Editing a nanobody against a bacterial TfoX C-terminal domain-containing protein

The target is a bacterial TfoX C-terminal domain-containing protein, possibly just one domain of it.

Target sequence: MKQNRKLIELRNIGKKIAVRLNEVGIFSENELRVIGPAEAHRMIKKKYANEVLPVCYYLYSFEGALKDKHWNEIDENRKRELRNQIS

Starting nanobody, numbered sequentially along the chain: QVQLVESGGGSAQPGGSLRLSCAVSGSTSDINSAGWFRQAPGKQRELVARIPRIGGGANYADSVKGRFTISRDNGWNTVYLQSNSLKPEDSAVYYCNVLNDPPGSRYIDDYWGQGTQVTVSS

This is the structural model for those sequences.
């Protein structure tokens, strides 16, 4: 059985981003995995509609968190797929 | 270290109401949040509502917003789901969930009840 990490224990996820995930109902690794990086990004963007949300700090960071990678190590094809999911 | 028992399920007519309760036994000091999930036959379990111990308000699935209200007592010994304006589509087994965030752990502990059936006649 895969253990469910706290958000702040995930790579790329710091205190500020963890709070924003909490504000949209995401409180753990399992919840982020079920929701997925693109939907999590869209949910935060909906709440913060007047802010620019850089994909490297949100979309790519969520993907990297779930795969235990730095956000900048995600391959370019996958980055493109992720961007298409939020366009 | 937490055990959950749901109650309050049963049959309702469309437009009716049911109040679900989740009795929480054991230590409640590490509870980070509580929620209600549901699972209809042949479907995946889905989040219905979640309430955090600290911070913002409750979160709801779009399908139940404005009809369902999650709440809890001050001690987190009981978590409620007030389910109003019920529809046949709300028929499912409803599960209580508690997430514990114990100090010094890197992990969240998930606890689940055995479920209570809600049936809304068509």
């Amino acid at each position: 059985m895969k253990q469910n990490r706290k958000l702040i224990e995930l790579r790329n996820i710091g205190k500020k981003i963890a709070v924003r995930l909490n504000e949209v109902g995401i409180f753990s690794e399992n919840e982020l995995r079920v929701i997925g990086p693109a939907e999590a990004h869209r949910m935060i963007k909906k709440k913060y509609a007047n802010e620019v949300l850089p994909v490297c700090y949100y979309l790519y960071s969520f993907e990297g968190a779930l795969k235990d990678k730095h956000w900048n190590e995600i391959d370019e094809n996958r980055k493109r797929e992720l961007r298409n999911q939020i366009s | 270290q937490v055990q959950l028992v749901e109650s309050g399920g049963g049959s309702a007519q469309p437009g009716g109401s049911l109040r679900l309760s989740c009795a929480v036994s054991g230590s409640t000091s590490d509870i980070n949040s509580a929620g209600w999930f549901r699972q209809a036959p042949g479907k995946q379990r889905e989040l219905v509502a979640r309430i955090p111990r600290i911070g913002g308000g409750a979160n709801y699935a779009d399908s139940v917003k404005g009809r369902f209200t999650i709440s809890r007592d001050n001690g987190w010994n009981t978590v409620y789901l007030q389910s109003n304006s019920l529809k046949p589509e709300d028929s499912a087994v409803y599960y209580c969930n508690v997430l514990n965030d114990p100090p010094g752990s890197r992990y969240i502990d998930d606890y689940w009840g055995q479920g209570t059936q809600v049936t809304v006649s068509s």

Nothing here is measured by experiment; the structures and the effects on binding are all computed predictions.

What do the nanobody edits Asn59Arg, Asp101Trp and Tyr107Glu do to the starting design, our baseline? Asn59 grazes target residues 22 to 25, Asp101 forms a salt bridge with target Lys6, and Tyr107 lies against target Gln3, Asn4 and Arg5. Predicted binding is reduced, and the baseline stays. The variant has no reliable modelled pose, perhaps because it gives up a charge pair and an aromatic contact together.

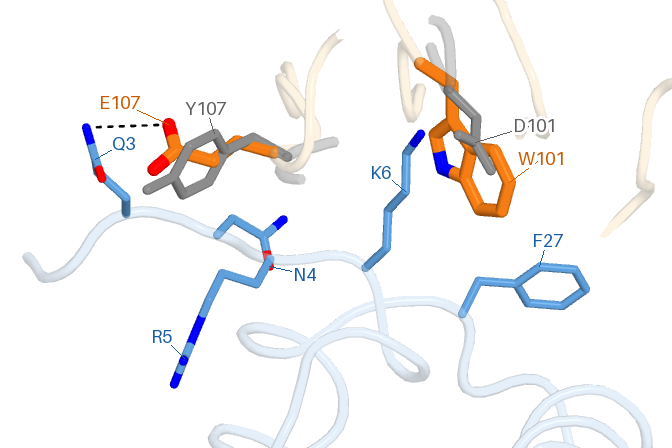
Tyr107Glu and Asp101Trp appear near target Gln3 to Lys6, with old side chains gray, new ones orange and target residues blue. Dashes in these pictures mark polar contacts in a single prediction; only those that persist from model to model count as bonds in the text.

What if Tyr107Glu comes with Arg50Glu and Arg106Tyr instead? Arg50 rests on target Phe27 and pairs with target Glu31, while Arg106 pairs with target Glu9. The calculation disfavors this set, and its placement on the target is uncertain. Neither salt bridge can survive these edits, and Glu50 would probably repel target Glu31.

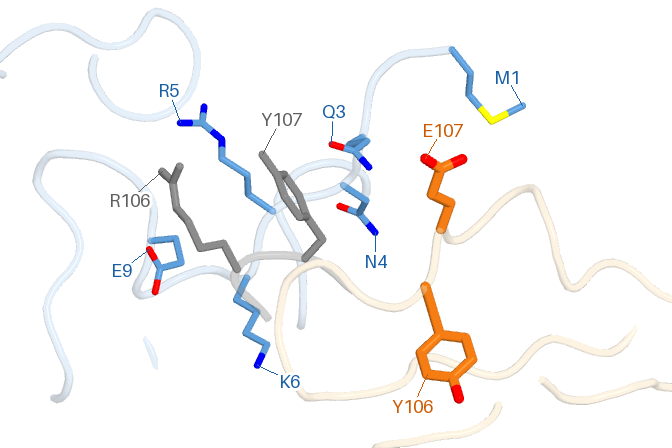
Arg106Tyr and Tyr107Glu are overlaid on the baseline pose beside target Gln3 to Lys6 and Glu9.

How do two aromatic edits, Leu99Tyr and Arg106Trp, fare? Leu99 only brushes target Phe27 and Glu31, whereas Arg106 has its salt bridge to target Glu9. The pair is disfavored by the calculation. No dependable pose emerges, but losing the positive charge opposite target Glu9 is a plausible cost.

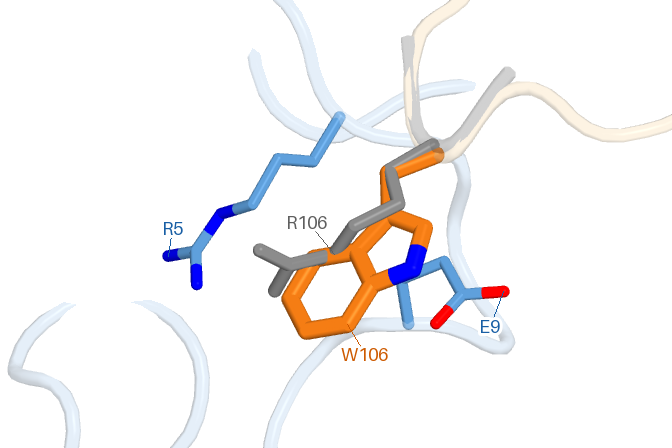
Arg106Trp is shown with target Arg5 and Glu9.

What happens with Ser33Ala and Asp101Glu? Ser33, in CDR1, has no consistent target contact, and Asp101, in CDR3, pairs with target Lys6. Predicted binding is improved, and both edits enter the baseline. Ala33 and the unedited Leu99 now sit against target Phe27, and Asn59 meets target Val24. Glu101 still touches target Lys6, though without the salt bridge. Better nonpolar packing around the target's phenylalanine ring may explain the gain, but neither edit is tested alone.

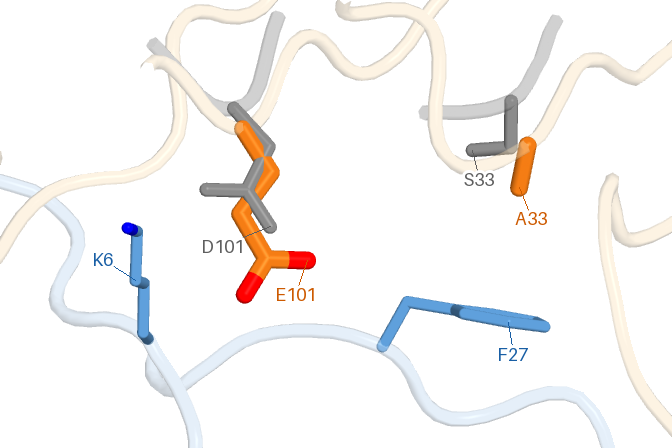
Asp101Glu and Ser33Ala are shown with target Lys6 and Phe27.

How does this baseline respond to Arg50Glu, Ser105Thr and Arg106Ser? The two arginines pair with target Glu31 and Glu9, and Ser105 hydrogen-bonds through its backbone to target Lys6. Predicted binding is greatly reduced, so the edits are dropped. The complex cannot be modelled with confidence, and removing the partners of both target glutamates is a likely reason.

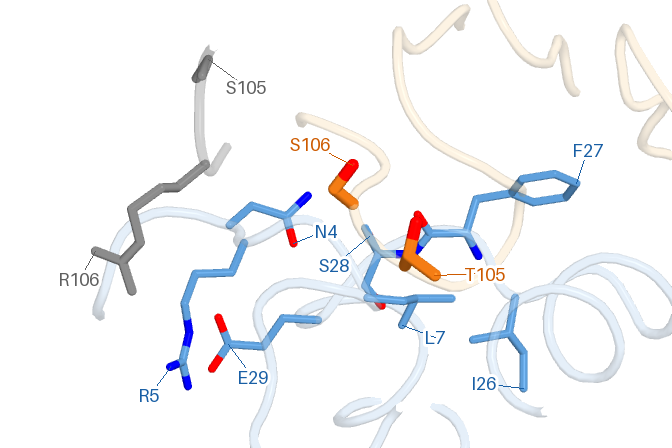
Arg106Ser and Ser105Thr are overlaid on the baseline pose, with target residues including Asn4, Arg5 and Leu7.

What comes of Gly57Tyr, Arg106Lys and Asp110Glu? Gly57 has no regular partner, Arg106 pairs with target Glu9 but lies near the like-charged target Arg5, and Asp110 hydrogen-bonds to target Asn4. The calculation favors this round, and all three edits are carried forward.

Lys106 keeps the backbone bond to target Lys6 and the packing against target Glu9, losing both the salt bridge and the close approach to target Arg5. Less repulsion may help, although the contacts explain the gain poorly. Tyr57 finds no stable partner, Glu110 only skims target Asn4, and Asn59 loses contacts with target Glu23 and Val24.

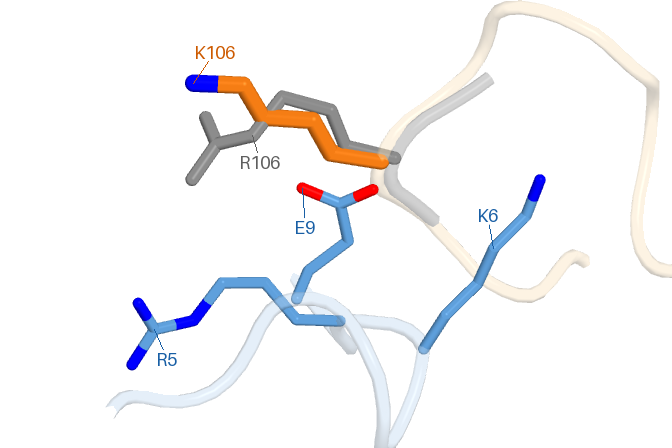
Arg106Lys is shown among target Arg5, Lys6 and Glu9.

Where do Pro52Leu and Glu110Asn lead? Pro52 lies against target Phe27, and Glu110 is in faint contact with target Asn4. The pair is strongly disfavored by the calculation. Leu52 reaches target Asn22 as well as Phe27, and Tyr57 gains target Glu23 and Lys47, but Asn110 and Tyr107 both lose their hold on target Asn4. The bulkier leucine may shift the nanobody at the expense of CDR3.

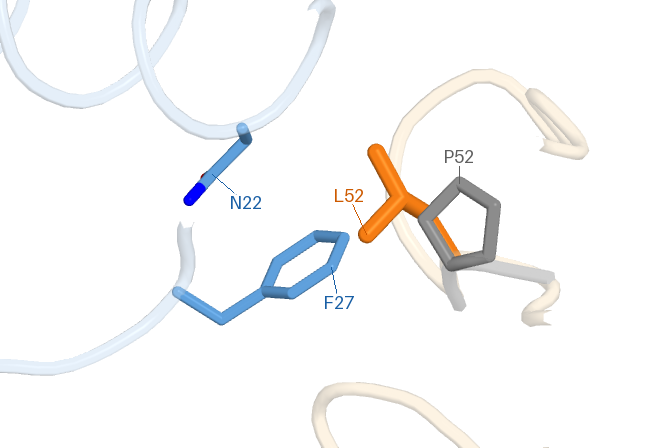
Pro52Leu is shown beside target Asn22 and Phe27.

What is the effect of Arg50Ala, Tyr107Pro and Glu110Gln? Arg50 engages target Phe27 and Glu31, Tyr107 covers target Gln3 to Arg5, and Glu110 grazes target Asn4. Predicted binding is sharply reduced, with no trustworthy pose to inspect. Alanine lacks arginine's reach and charge, and proline could distort the stretch of CDR3 that bonds to the target's backbone.

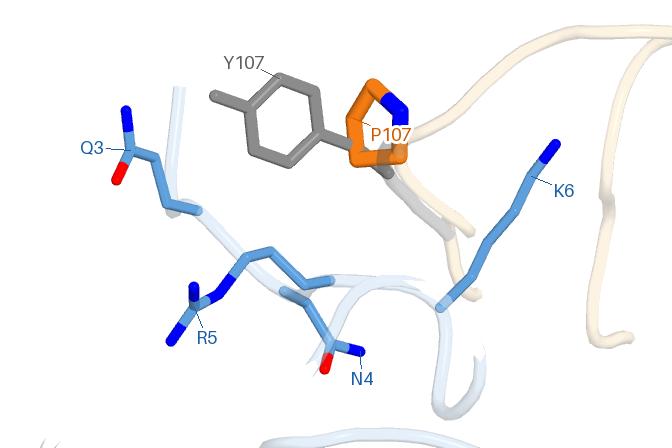
Tyr107Pro is overlaid on the baseline pose next to target Gln3 to Lys6.

What about Pro52Ser with Leu99Met? Both of the old residues lean on target Phe27. This pair is favored by the calculation and joins the baseline. Ser52 keeps that contact, while Met99 only brushes target Phe27, Ser28 and Glu31. In the new baseline, Tyr57 lies against and hydrogen-bonds to target Glu23, whose backbone also bonds to the nanobody's Asn59. A small serine may let CDR2 settle more comfortably, but its effect cannot be separated from the methionine's.

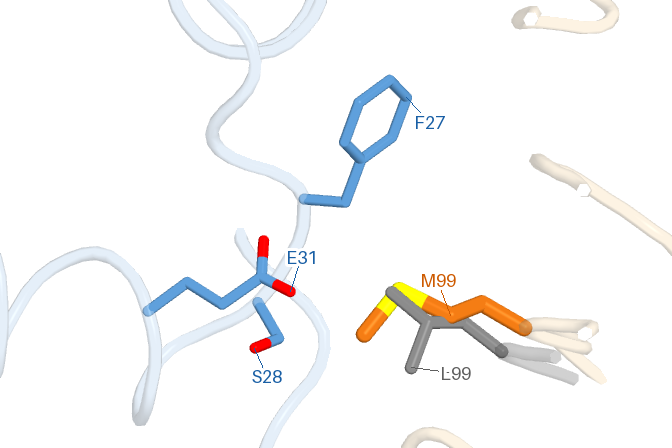
Leu99Met is shown with target Phe27, Ser28 and Glu31.

How do Asn59Asp, Ser105Ile and Tyr107Met compare with that baseline? Asn59 bonds to the backbone of target Glu23, Ser105 bonds to target Lys6, and Tyr107 rests on target Gln3 and Arg5. The calculation strongly disfavors them and finds no convincing pose. Aspartate may be unwelcome near the acidic target Glu23, and methionine lacks tyrosine's broad, flat surface.

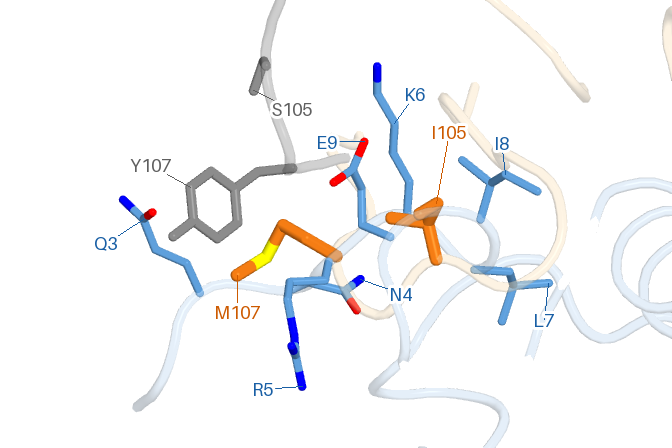
Tyr107Met and Ser105Ile are overlaid on the baseline pose along target Gln3 to Glu9.

What follows from Ile54Tyr and Tyr57Asp? Ile54 just reaches target Val19, and Tyr57 has its packing and hydrogen bond with target Glu23. Predicted binding is greatly reduced. Neither new residue keeps a consistent target contact, and the likely problem is that Asp57 replaces a partner for target Glu23 with a like charge.

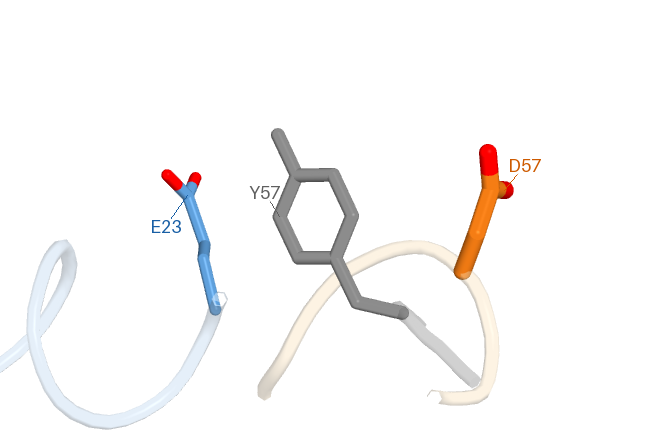
Tyr57Asp is shown with target Glu23.

How does the design take Arg50Tyr and Pro103Ser? Arg50 spans target Phe27 and Glu31, while Pro103 lightly touches target Lys6. This variant is strongly disfavored by the calculation, and its pose is unresolved. Tyrosine could lie against a ring but cannot form the salt bridge, and removing the proline may loosen CDR3.

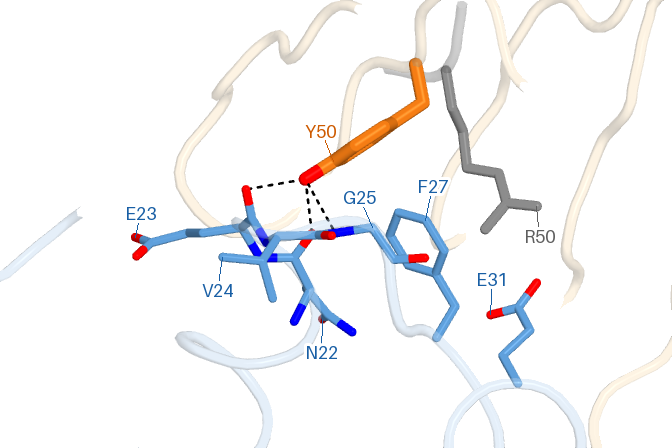
Arg50Tyr is shown near target Asn22 to Gly25, Phe27 and Glu31.

What do Ala33Ile, Arg50Met and Ile108Gln do together? Ala33 and Arg50 both touch target Phe27, and Arg50 also pairs with target Glu31. Ile108 lies against target Lys6 and bonds backbone to backbone with target Asn4. Predicted binding is much reduced, and no credible complex emerges. Crowding at position 33, lost charge at 50 and added polarity at 108 could each contribute.

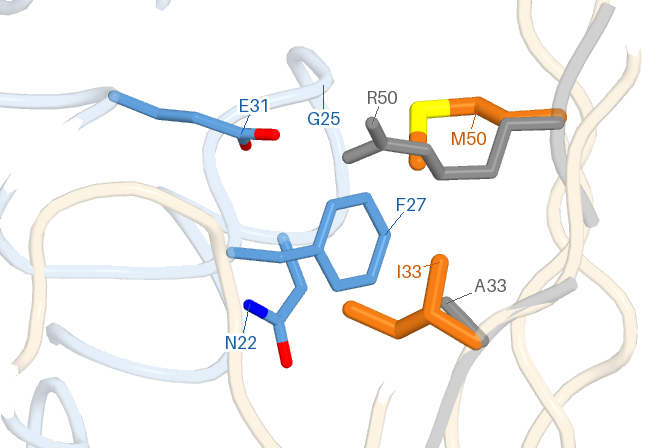
Arg50Met and Ala33Ile are overlaid on the baseline pose near target Phe27 and Glu31.

What if the edits are Arg50Ile, Asn59Asp and Pro102Gly? Arg50 pairs with target Glu31, Asn59 bonds to the backbone of target Glu23, and Pro102 bonds through its own backbone to target Lys6. The calculation strongly disfavors the set and cannot place it reliably. Every replacement of Arg50 so far shares this lack of a pose, which suggests that its charge and reach matter, though it is never edited alone.

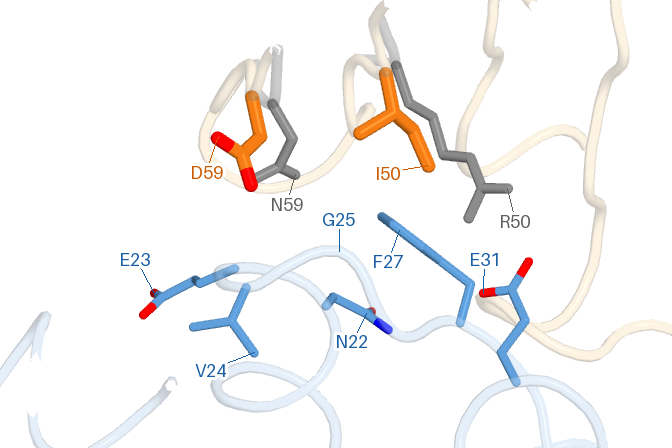
Arg50Ile and Asn59Asp are overlaid on the baseline pose near target Glu23, Phe27 and Glu31.

How do Tyr57Arg and Ile108Phe fare? Tyr57 engages target Glu23, and Ile108 contacts target Asn4 and Lys6. Predicted binding is sharply reduced. Phe108 keeps the isoleucine's contacts and adds target Ser28, and other gains include a salt bridge from Glu101 to target Lys6. However, Arg57 hardly reaches target Glu23, Ala33 leaves target Phe27, and Pro102 loses its bond to target Lys6. The larger ring at 108 may displace contacts worth more than those gained.

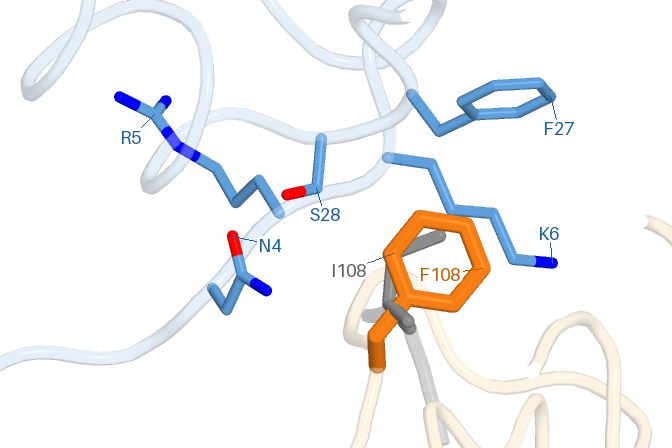
Ile108Phe is shown with target Asn4 to Lys6, Phe27 and Ser28.

What happens when CDR2 receives Ser52Gly, Tyr57His and Asn59Thr? Ser52 touches target Phe27, and the other two hydrogen-bond to target Glu23. Predicted binding is essentially unchanged, so the baseline stays. Gly52 has little contact with target Phe27, but His57 lies against target Glu23 and bonds to target Lys47. Thr59 meets target Val24, and Met99 settles against target Glu31. The gains and losses appear to balance.

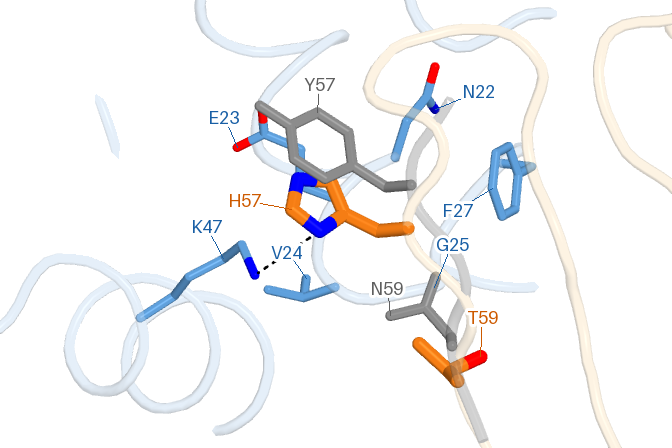
Asn59Thr and Tyr57His are shown near target Glu23, Val24 and Lys47.

What is the result of Asn32Ala and Glu101Pro? Asn32 skims target Asn22 and Phe27, and Glu101 lies against target Lys6. The pair is strongly disfavored by the calculation. Ala32 still skims target Phe27 and Pro101 still meets target Lys6, so the contacts do not explain the drop. Proline might strain the loop, and it removes a negative charge near the target's lysine.

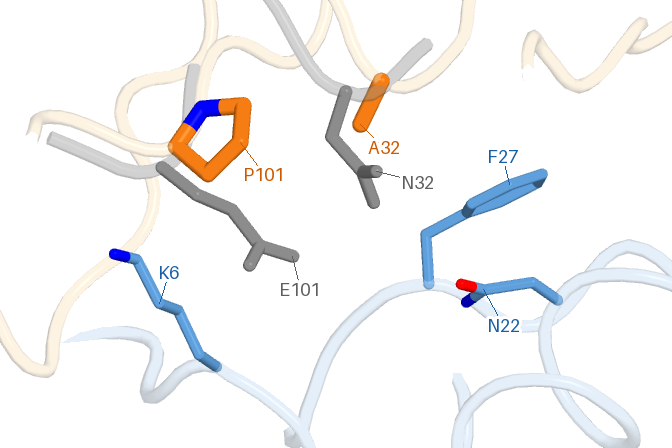
Glu101Pro and Asn32Ala are shown with target Lys6, Asn22 and Phe27.

What does Pro103Ser do when paired with Ile108Tyr? Pro103 grazes target Lys6, while Ile108 lies against that lysine and bonds to target Asn4. Predicted binding is greatly reduced, and the pose is uncertain. An aromatic ring may fit poorly at 108, but Pro103Ser also appears in an earlier disfavored round, so either edit could be responsible.

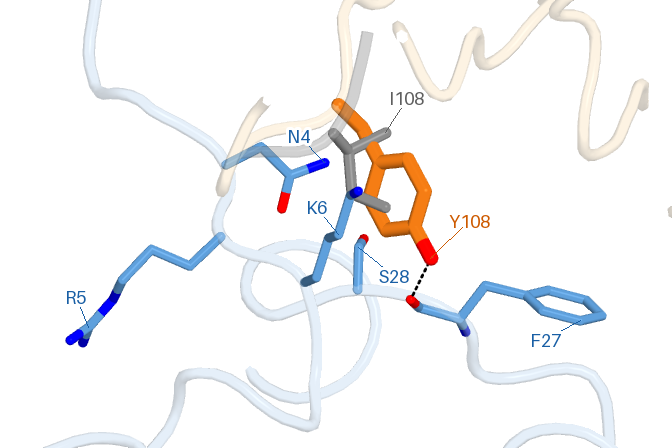
Ile108Tyr is shown with target Asn4 to Lys6, Phe27 and Ser28.

The best design overall carries Ser33Ala, Pro52Ser, Gly57Tyr, Leu99Met, Asp101Glu, Arg106Lys and Asp110Glu. Its predicted binding is greatly improved over the start, and its interface is modelled with moderate confidence.

Final nanobody: QVQLVESGGGSAQPGGSLRLSCAVSGSTSDINAAGWFRQAPGKQRELVARISRIGGYANYADSVKGRFTISRDNGWNTVYLQSNSLKPEDSAVYYCNVMNEPPGSKYIDEYWGQGTQVTVSS

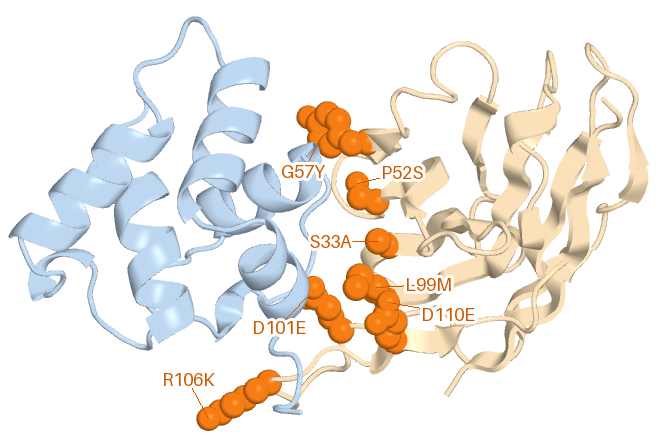
The whole final complex has the target in pale blue and the nanobody in pale orange, with side chains that differ from the start as orange spheres.

The predictions favor a nanobody that holds two parts of this target, although every round combines edits, so preferences at single positions remain inferences. Around target Phe27, they favor small side chains, Ala33 and Ser52, together with Arg50, which also pairs with target Glu31. Nearby, target Glu23 suits neutral hydrogen-bonding partners such as Tyr57 and Asn59, and histidine and threonine are tolerated there in combination with Gly52.

Along target Gln3 to Glu9, the predictions favor a CDR3 that makes backbone hydrogen bonds from Pro102, Ser105, Lys106 and Ile108. Its preferred side chains are acidic at 101 beside target Lys6, positive at 106 beside target Glu9, aromatic at 107, and branched and nonpolar at 108.

The calculation disfavors designs that replace Arg50, Tyr107 or Ile108, remove the charge at 101 or 106, add bulk at 33 or 52, put aspartate at 57 or 59, or add or remove prolines in CDR3. Extra contacts alone do not ensure better predicted binding, particularly when existing ones are lost in exchange.